Nanobody mutations against a Xanthomonadaceae DNA stabilization protein

The target is a DNA stabilization protein from Xanthomonadaceae.

Target sequence: MTTVAQIVARSLRLLRVVDSNEAPEAEDFETARIALNGMMRRWEANGLALGWQPVETLAETLPAPAEAEQAIAYNLALILRPEYGANLEPDVVQTANEGLAELRRDMLVANPLVLRQRLPGCGRYNIYTDEYEG

Starting nanobody: QVQLQESGGGLVQPGGSLRLSCSASGSTPNILDLGWYRQALGKQRELVANINTGGSTKYIDSVKGRFTISRDNAKNMVYLQMNSLKPEDTAVYFCNALYVDFDLGYPLYHYWGQGTQVTVSS

Structure prediction before any mutation:
Amino acid sequence: MTTVAQIVARSLRLLRVVDSNEAPEAEDFETARIALNGMMRRWEANGLALGWQPVETLAETLPAPAEAEQAIAYNLALILRPEYGANLEPDVVQTANEGLAELRRDMLVANPLVLRQRLPGCGRYNIYTDEYEG
Amino acid sequence: QVQLQESGGGLVQPGGSLRLSCSASGSTPNILDLGWYRQALGKQRELVANINTGGSTKYIDSVKGRFTISRDNAKNMVYLQMNSLKPEDTAVYFCNALYVDFDLGYPLYHYWGQGTQVTVSS
């Protein structure tokens, strides 16, 4: 089981590879924990319901599915970047964005309300007529 | 490396109180969480309470309202005040430190004390 400390450590390693001017401290882990709770709260408010419960300590198990772990770690690094004055490599930024987009797509598939509104044969607002016949 | 030494265990009647103490020595600036775990006879070790460097705490439900964890970072001490003790609190209590090595890419370690016995019996 992945812990909060492990995810935070992964995020801080991403920042350290780009900018290693500062010695890491235990306070960096606390700062990251607070940011993680804020990020995940915003994700849930925007419809990405991963079952997040706020984490208070670093030894806790990460309350998120295993498939979300990379997206969480990479996006946390993006959020922390301004505090460390770091420029993340484009590959890190791209991976963070792609991971979040993948989670959003997976959420849409798992939410049949959206699919039900567009059931085949409903036809009602096939005005988008988009055709997707093709 | 970190070394932990517990004290304060003993025999107490139901409803009584005990205060456990744990002293941390060694590379103490690398400690992230300090906490208490317990292991009852025939059971797995379980978290009781944890406290991070900023003072935020986590408790298991069965001890909420009865146990209080605190830490004194200047003295490298962590305490567990146990009130309204019940027979089911009987266990060996272990101090734990979550440690990070900043020089080696942030590997994480748990260090444990030797344990102190708490027995709640009439």

Every structure and outcome here is computed, and none rests on a measurement.

1. With the starting nanobody as the template, or best design so far, what follows from mutating Asn52 to Ile in CDR2 and Gly105 to Gln in CDR3? Prediction: Computed binding goes down sharply. Asn52 hydrogen-bonds to target Glu30 and the backbone of target Glu56, while the Gly105 backbone bonds to target Arg13. The variant has no reliable pose. Isoleucine's side chain cannot form hydrogen bonds, but either mutation could be responsible.

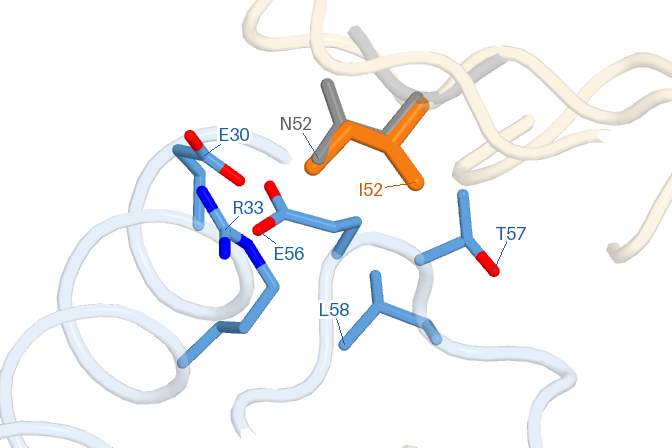
Asn52 (gray) to Ile (orange), overlaid on the template's pose, with target Glu30, Arg33 and Glu56 in blue. Each close-up shows one of several predicted models, with close polar atoms joined by dashes; the description keeps to bonds found in a majority of the models.

2. How does the nanobody fare with Thr57 to Ala in CDR2 and Tyr106 to Thr in CDR3? Prediction: It is a poorer predicted binder. Its Thr57 only grazes the target, whereas Tyr106 lies against target Ala9, Leu12, Arg13 and Pro24. The variant's placement is uncertain, plausibly because threonine is too small to cover that patch.

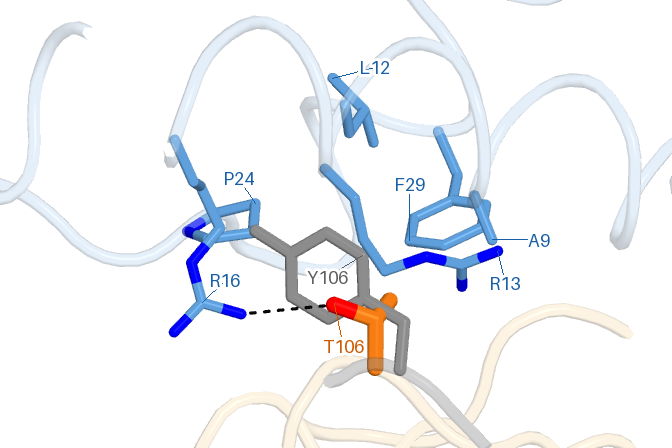
Tyr106 to Thr, with target Ala9, Leu12, Arg13 and Pro24.

3. What do Lys58 to Leu in CDR2 and Leu98 to Glu in CDR3 do? Prediction: Predicted affinity falls steeply. Lys58 forms a salt bridge with target Glu60, and Leu98 rests on target Leu58 and Ala59. No dependable pose emerges. Removing a charge pair and putting a charge against nonpolar residues could both be costly.

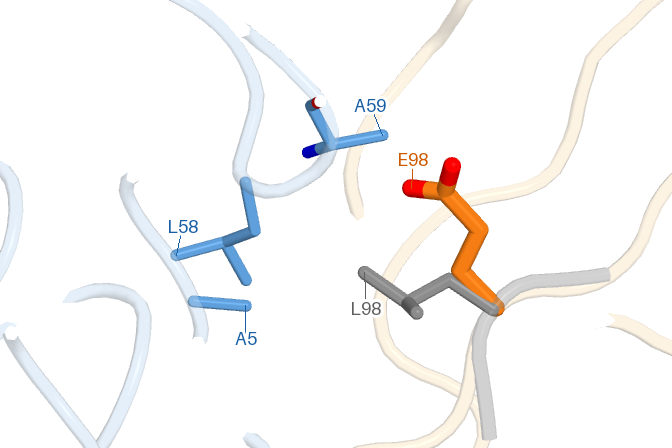
Leu98 to Glu, overlaid on the template's pose, with target Leu58 and Ala59.

4. What is the effect of Ser56 to Gly with Thr57 to Ala, both in CDR2? Prediction: The modelled interface improves, and this variant becomes the template. Ser56 hydrogen-bonds to target Arg33 and packs against target Glu56. Gly56 and Ala57 merely brush target Glu56 and Thr57, as the replaced threonine does. The contacts do not explain the gain, though glycine may ease the loop's turn.

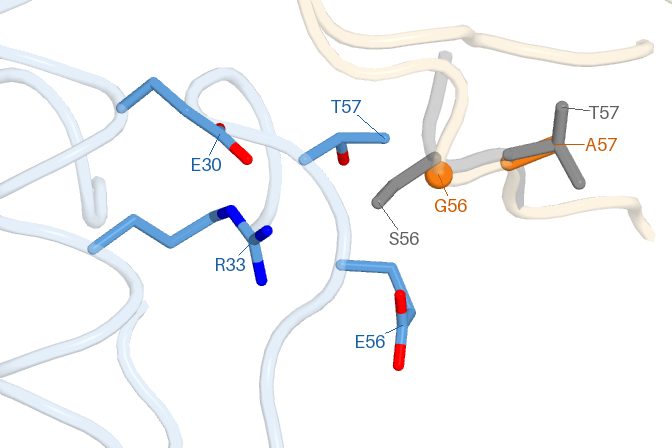
Ser56 to Gly and Thr57 to Ala, with target Arg33, Glu56 and Thr57.

5. How does the new template respond to Leu32 to Phe in CDR1 and Phe102 to Glu in CDR3? Prediction: The pair is predicted to be strongly deleterious. Leu32 sits among target Ala26, Phe29 and Leu58. Phe102 covers target Pro24, Glu25 and Phe29, and its backbone bonds to target Arg16. The variant cannot be placed reliably, perhaps through crowding at position 32 or repulsion from target Glu25.

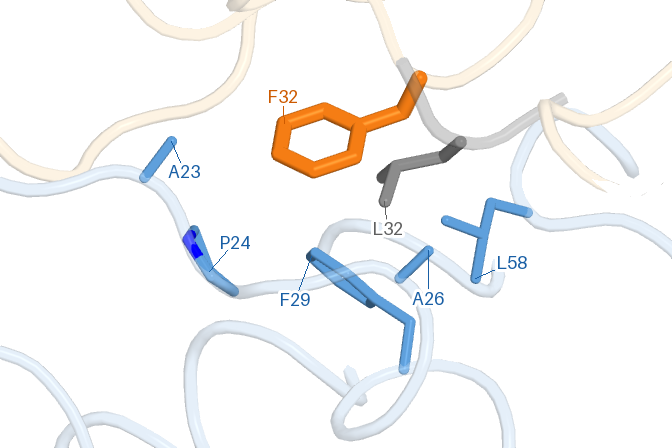
Leu32 to Phe, with target Ala26, Phe29 and Leu58.

6. What about Asp33 to Lys in CDR1 with Phe102 to Ser? Prediction: The modelled interface deteriorates badly. Asp33 lies against target Thr57 and Leu58 and hydrogen-bonds to the target backbone at Leu58 and Ala59. The new contacts are uncertain, but lysine's side chain cannot accept such bonds, and serine probably forfeits the packing of the Phe102 ring.

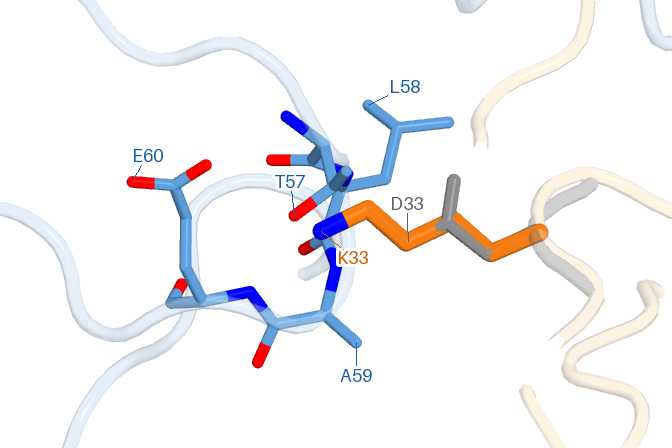
Asp33 to Lys, overlaid on the template's pose, with target Thr57, Leu58 and Ala59.

7. What happens with Pro29 to Ile in CDR1 and Leu98 to Arg? Prediction: This is a far poorer predicted binder. Pro29 only skims target Ala26, while Leu98 meets target Leu58 and Ala59. The variant lacks a trustworthy pose. Both charges tried at position 98 accompany large losses, suggesting a nonpolar preference, although neither is tested alone.

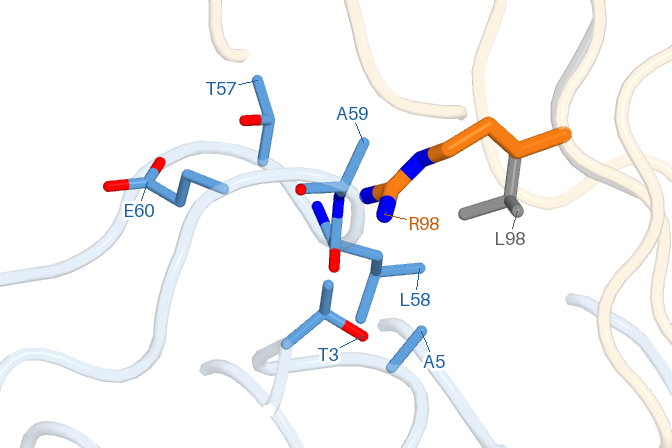
Leu98 to Arg, overlaid on the template's pose, with target Leu58, Ala59 and Glu60.

8. Which way do Asp33 to Trp and, in CDR3, Leu108 to Met move the design? Prediction: Predicted affinity falls a long way. Leu108 contacts Ala5 and Gln6 on a target helix, and the variant has no clear binding geometry. Methionine is a mild replacement, so the likelier cause is a bulky ring displacing Asp33's bonds to the target backbone.

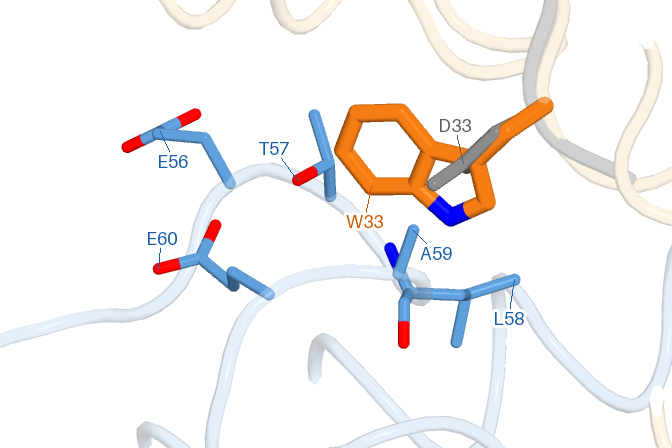
Asp33 to Trp, overlaid on the template's pose, with target Thr57, Leu58 and Ala59.

9. What comes of mutating the CDR1 neighbours Leu32 to Tyr and Asp33 to Leu? Prediction: Computed binding goes down heavily. No credible pose remains. Tyrosine may be too large for Leu32's place beside target Phe29, and leucine at position 33 roughly keeps aspartate's shape without its hydrogen-bonding oxygens.

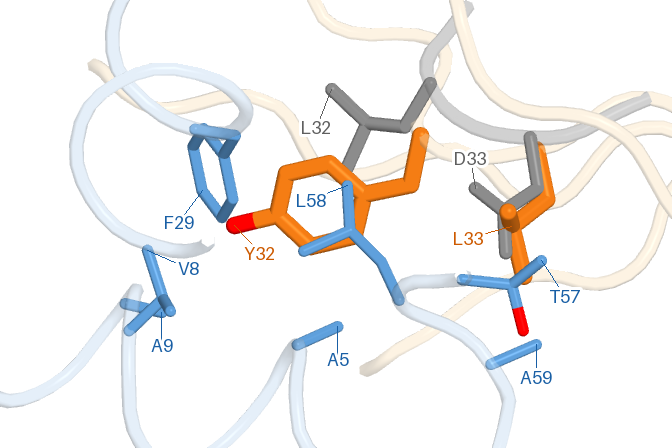
Leu32 to Tyr and Asp33 to Leu, overlaid on the template's pose, with target Phe29, Leu58 and Ala59.

10. How do Asn50 to Gln in CDR2 and Leu108 to Tyr compare with the template? Prediction: Together they are predicted to be highly deleterious. Asn50 rests on target Thr57, and Leu108 on target Ala5 and Gln6. Both replacements are larger, so crowding is possible, but the variant's pose is too uncertain to show it.

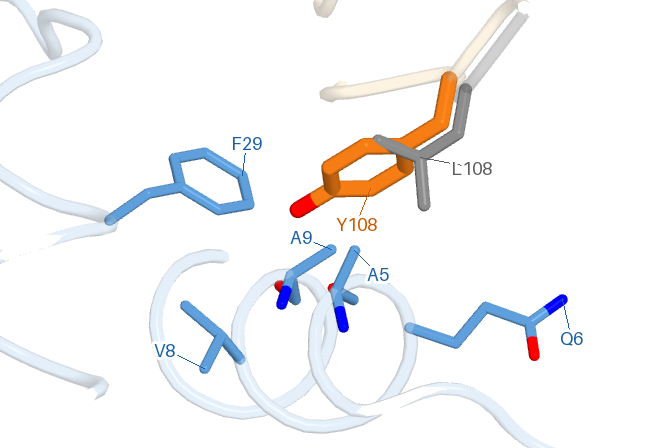
Leu108 to Tyr, overlaid on the template's pose, with target Ala5, Gln6 and Phe29.

11. What results from Ala57 to Val with Phe102 to Tyr? Prediction: Predicted affinity falls. Val57, like alanine, hardly meets the target. Tyr102 keeps the ring's contacts with target Pro24, Glu25 and Phe29 and adds hydrogen bonds to the target backbone at Glu25 and Ala26, but the backbone bond to target Arg16 disappears. The new bonds may not repay the cost of stripping water from the hydroxyl, or valine may suit CDR2 less well.

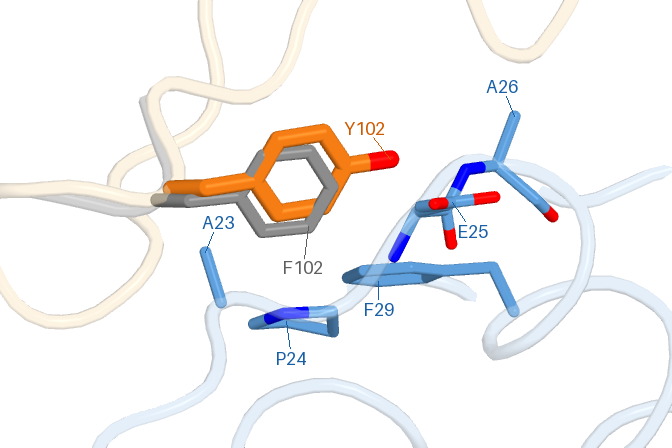
Phe102 to Tyr, with target Pro24, Glu25, Ala26 and Phe29.

12. Where do Ile51 to Leu in CDR2 and Tyr106 to Leu lead? Prediction: The modelled interface deteriorates severely. Ile51 makes only glancing contact with target Thr57, whereas Tyr106 spans target Ala9, Leu12, Arg13, Arg16 and Pro24. As with threonine at position 106, the pose becomes unreliable, suggesting that the broad ring matters.

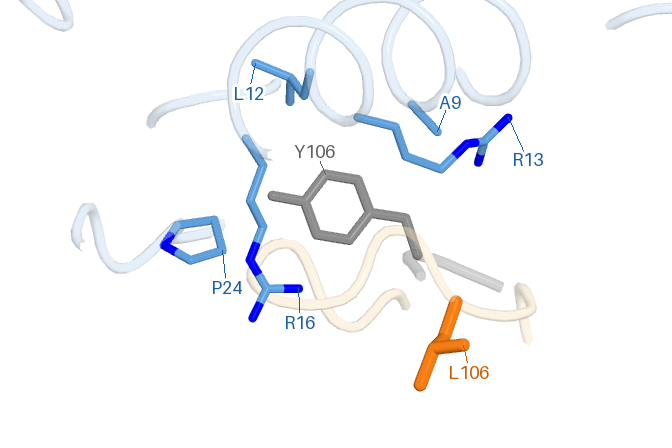
Tyr106 to Leu, overlaid on the template's pose, with target Leu12, Arg13 and Arg16.

13. What is expected of Pro29 to Gly with Asn52 to Arg? Prediction: The variant is a much poorer predicted binder. In this template, Asn52 bonds to the backbone of target Glu56, and Pro29 is peripheral. The variant has no convincing pose. Arginine may be too long or be repelled by target Arg33, and glycine may loosen CDR1.

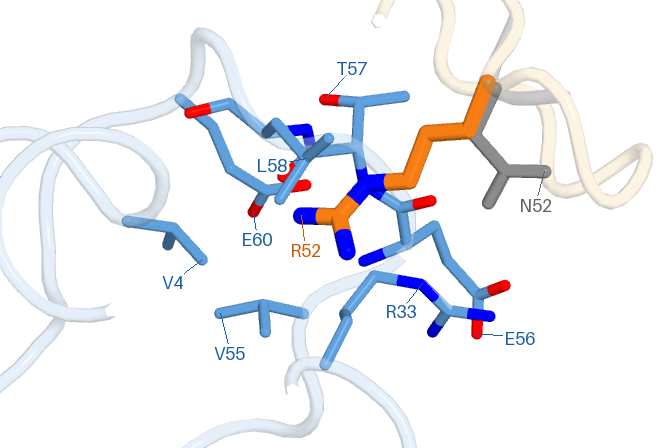
Asn52 to Arg, overlaid on the template's pose, with target Arg33, Glu56 and Thr57.

14. How does the design fare with Gly105 to Asp and Pro107 to Glu in CDR3? Prediction: Predicted affinity rises, and both mutations enter the template. Asp105 replaces glycine's backbone bond to target Arg13 with packing and a salt bridge. Position 107 has no persistent contact before or after, while nanobody Tyr106 and Leu108 gain contact with target Phe29. Charge pairing, a shifted loop or both may account for the gain.

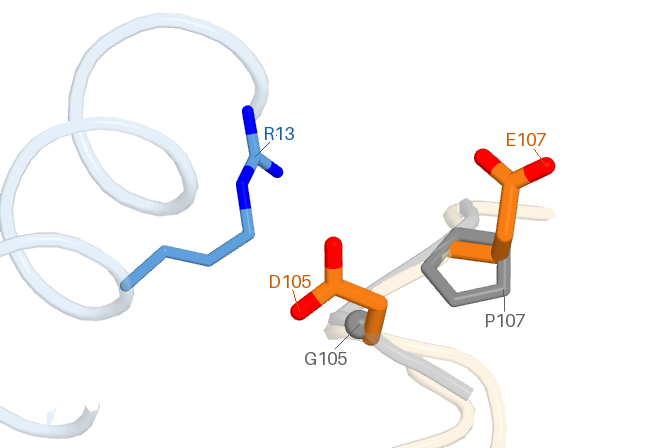
Gly105 to Asp and Pro107 to Glu, with target Arg13.

15. What do Leu32 to Ile and Lys58 to Tyr do to this template? Prediction: Computed binding goes down. Ile32 retains leucine's contacts with target Ala26, Phe29 and Leu58. Tyr58 lies against target Thr57 and Glu60 but loses lysine's salt bridge to the latter. That loss is the likelier cause, and it comes despite a new backbone bond from nanobody Asp105 to target Arg13.

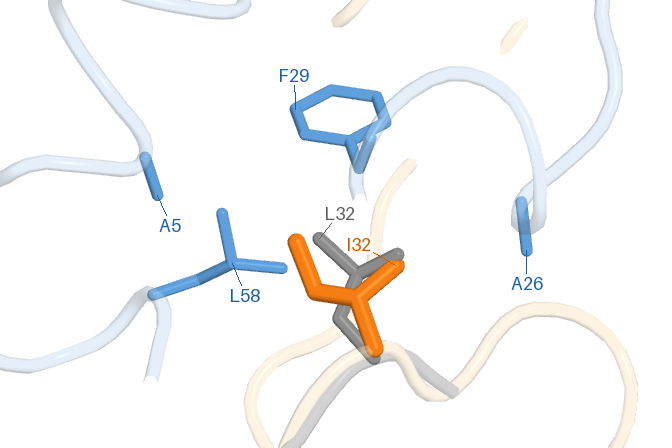
Leu32 to Ile, with target Ala26, Phe29 and Leu58.

16. What follows from Asn52 to Thr and, in CDR3, Leu104 to Glu? Prediction: The pair is predicted to be beneficial and is kept. Thr52 trades asparagine's bond to the backbone of target Glu56 for a hydrogen bond to target Glu30 and packing against target Thr57, which nanobody Asp33 no longer rests on. Threonine's hydroxyl and methyl groups may suit this mixed surface. Neither residue at position 104 makes lasting contact, though an indirect contribution is possible.

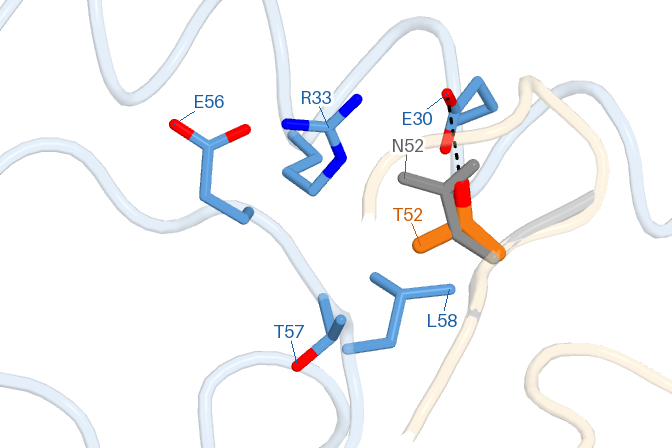
Asn52 to Thr, with target Glu30, Glu56 and Thr57.

Variant 16 is the best overall, a far better predicted binder than the start, with a confidently modelled interface. It carries Asn52 to Thr, Ser56 to Gly, Thr57 to Ala, Leu104 to Glu, Gly105 to Asp and Pro107 to Glu.

Final nanobody: QVQLQESGGGLVQPGGSLRLSCSASGSTPNILDLGWYRQALGKQRELVANITTGGGAKYIDSVKGRFTISRDNAKNMVYLQMNSLKPEDTAVYFCNALYVDFDEDYELYHYWGQGTQVTVSS

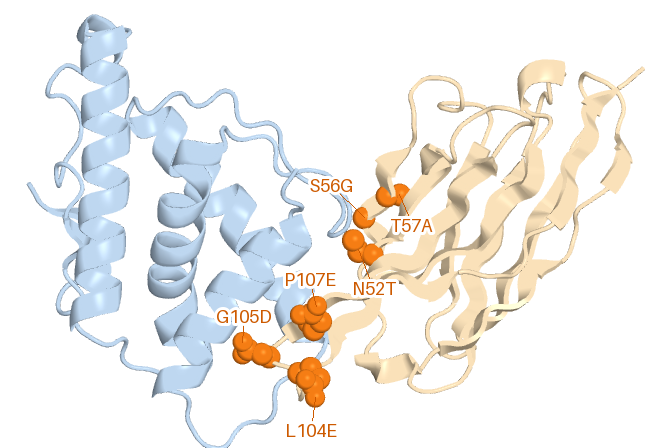
The final complex, with the target pale blue, the nanobody pale orange and side chains that differ from the start as orange spheres.

Because the mutations come in pairs, the preferences of single positions are inferences. The predictions favor a nonpolar cluster around target Phe29, made of nanobody Leu32, Val100, Leu108 and the rings of Phe102 and Tyr106, with Leu98 covering target Leu58 and Ala59. Around it they favor matched polar groups on the nanobody: Asp33 for the target loop's backbone, compact Asn50 and Thr52 beside target Thr57, Lys58 opposite target Glu60, and Asp105 beside target Arg13. Small residues suit nanobody positions 56 and 57, and glutamate is accommodated at 104 and 107.

On the nanobody, the predictions argue against replacing Asp33 or Lys58, putting a charge at 98, removing the rings at 102 or 106, adding rings at 32 or 108, and placing isoleucine or arginine at 52. Extra hydrogen bonds alone do not ensure a better predicted binder.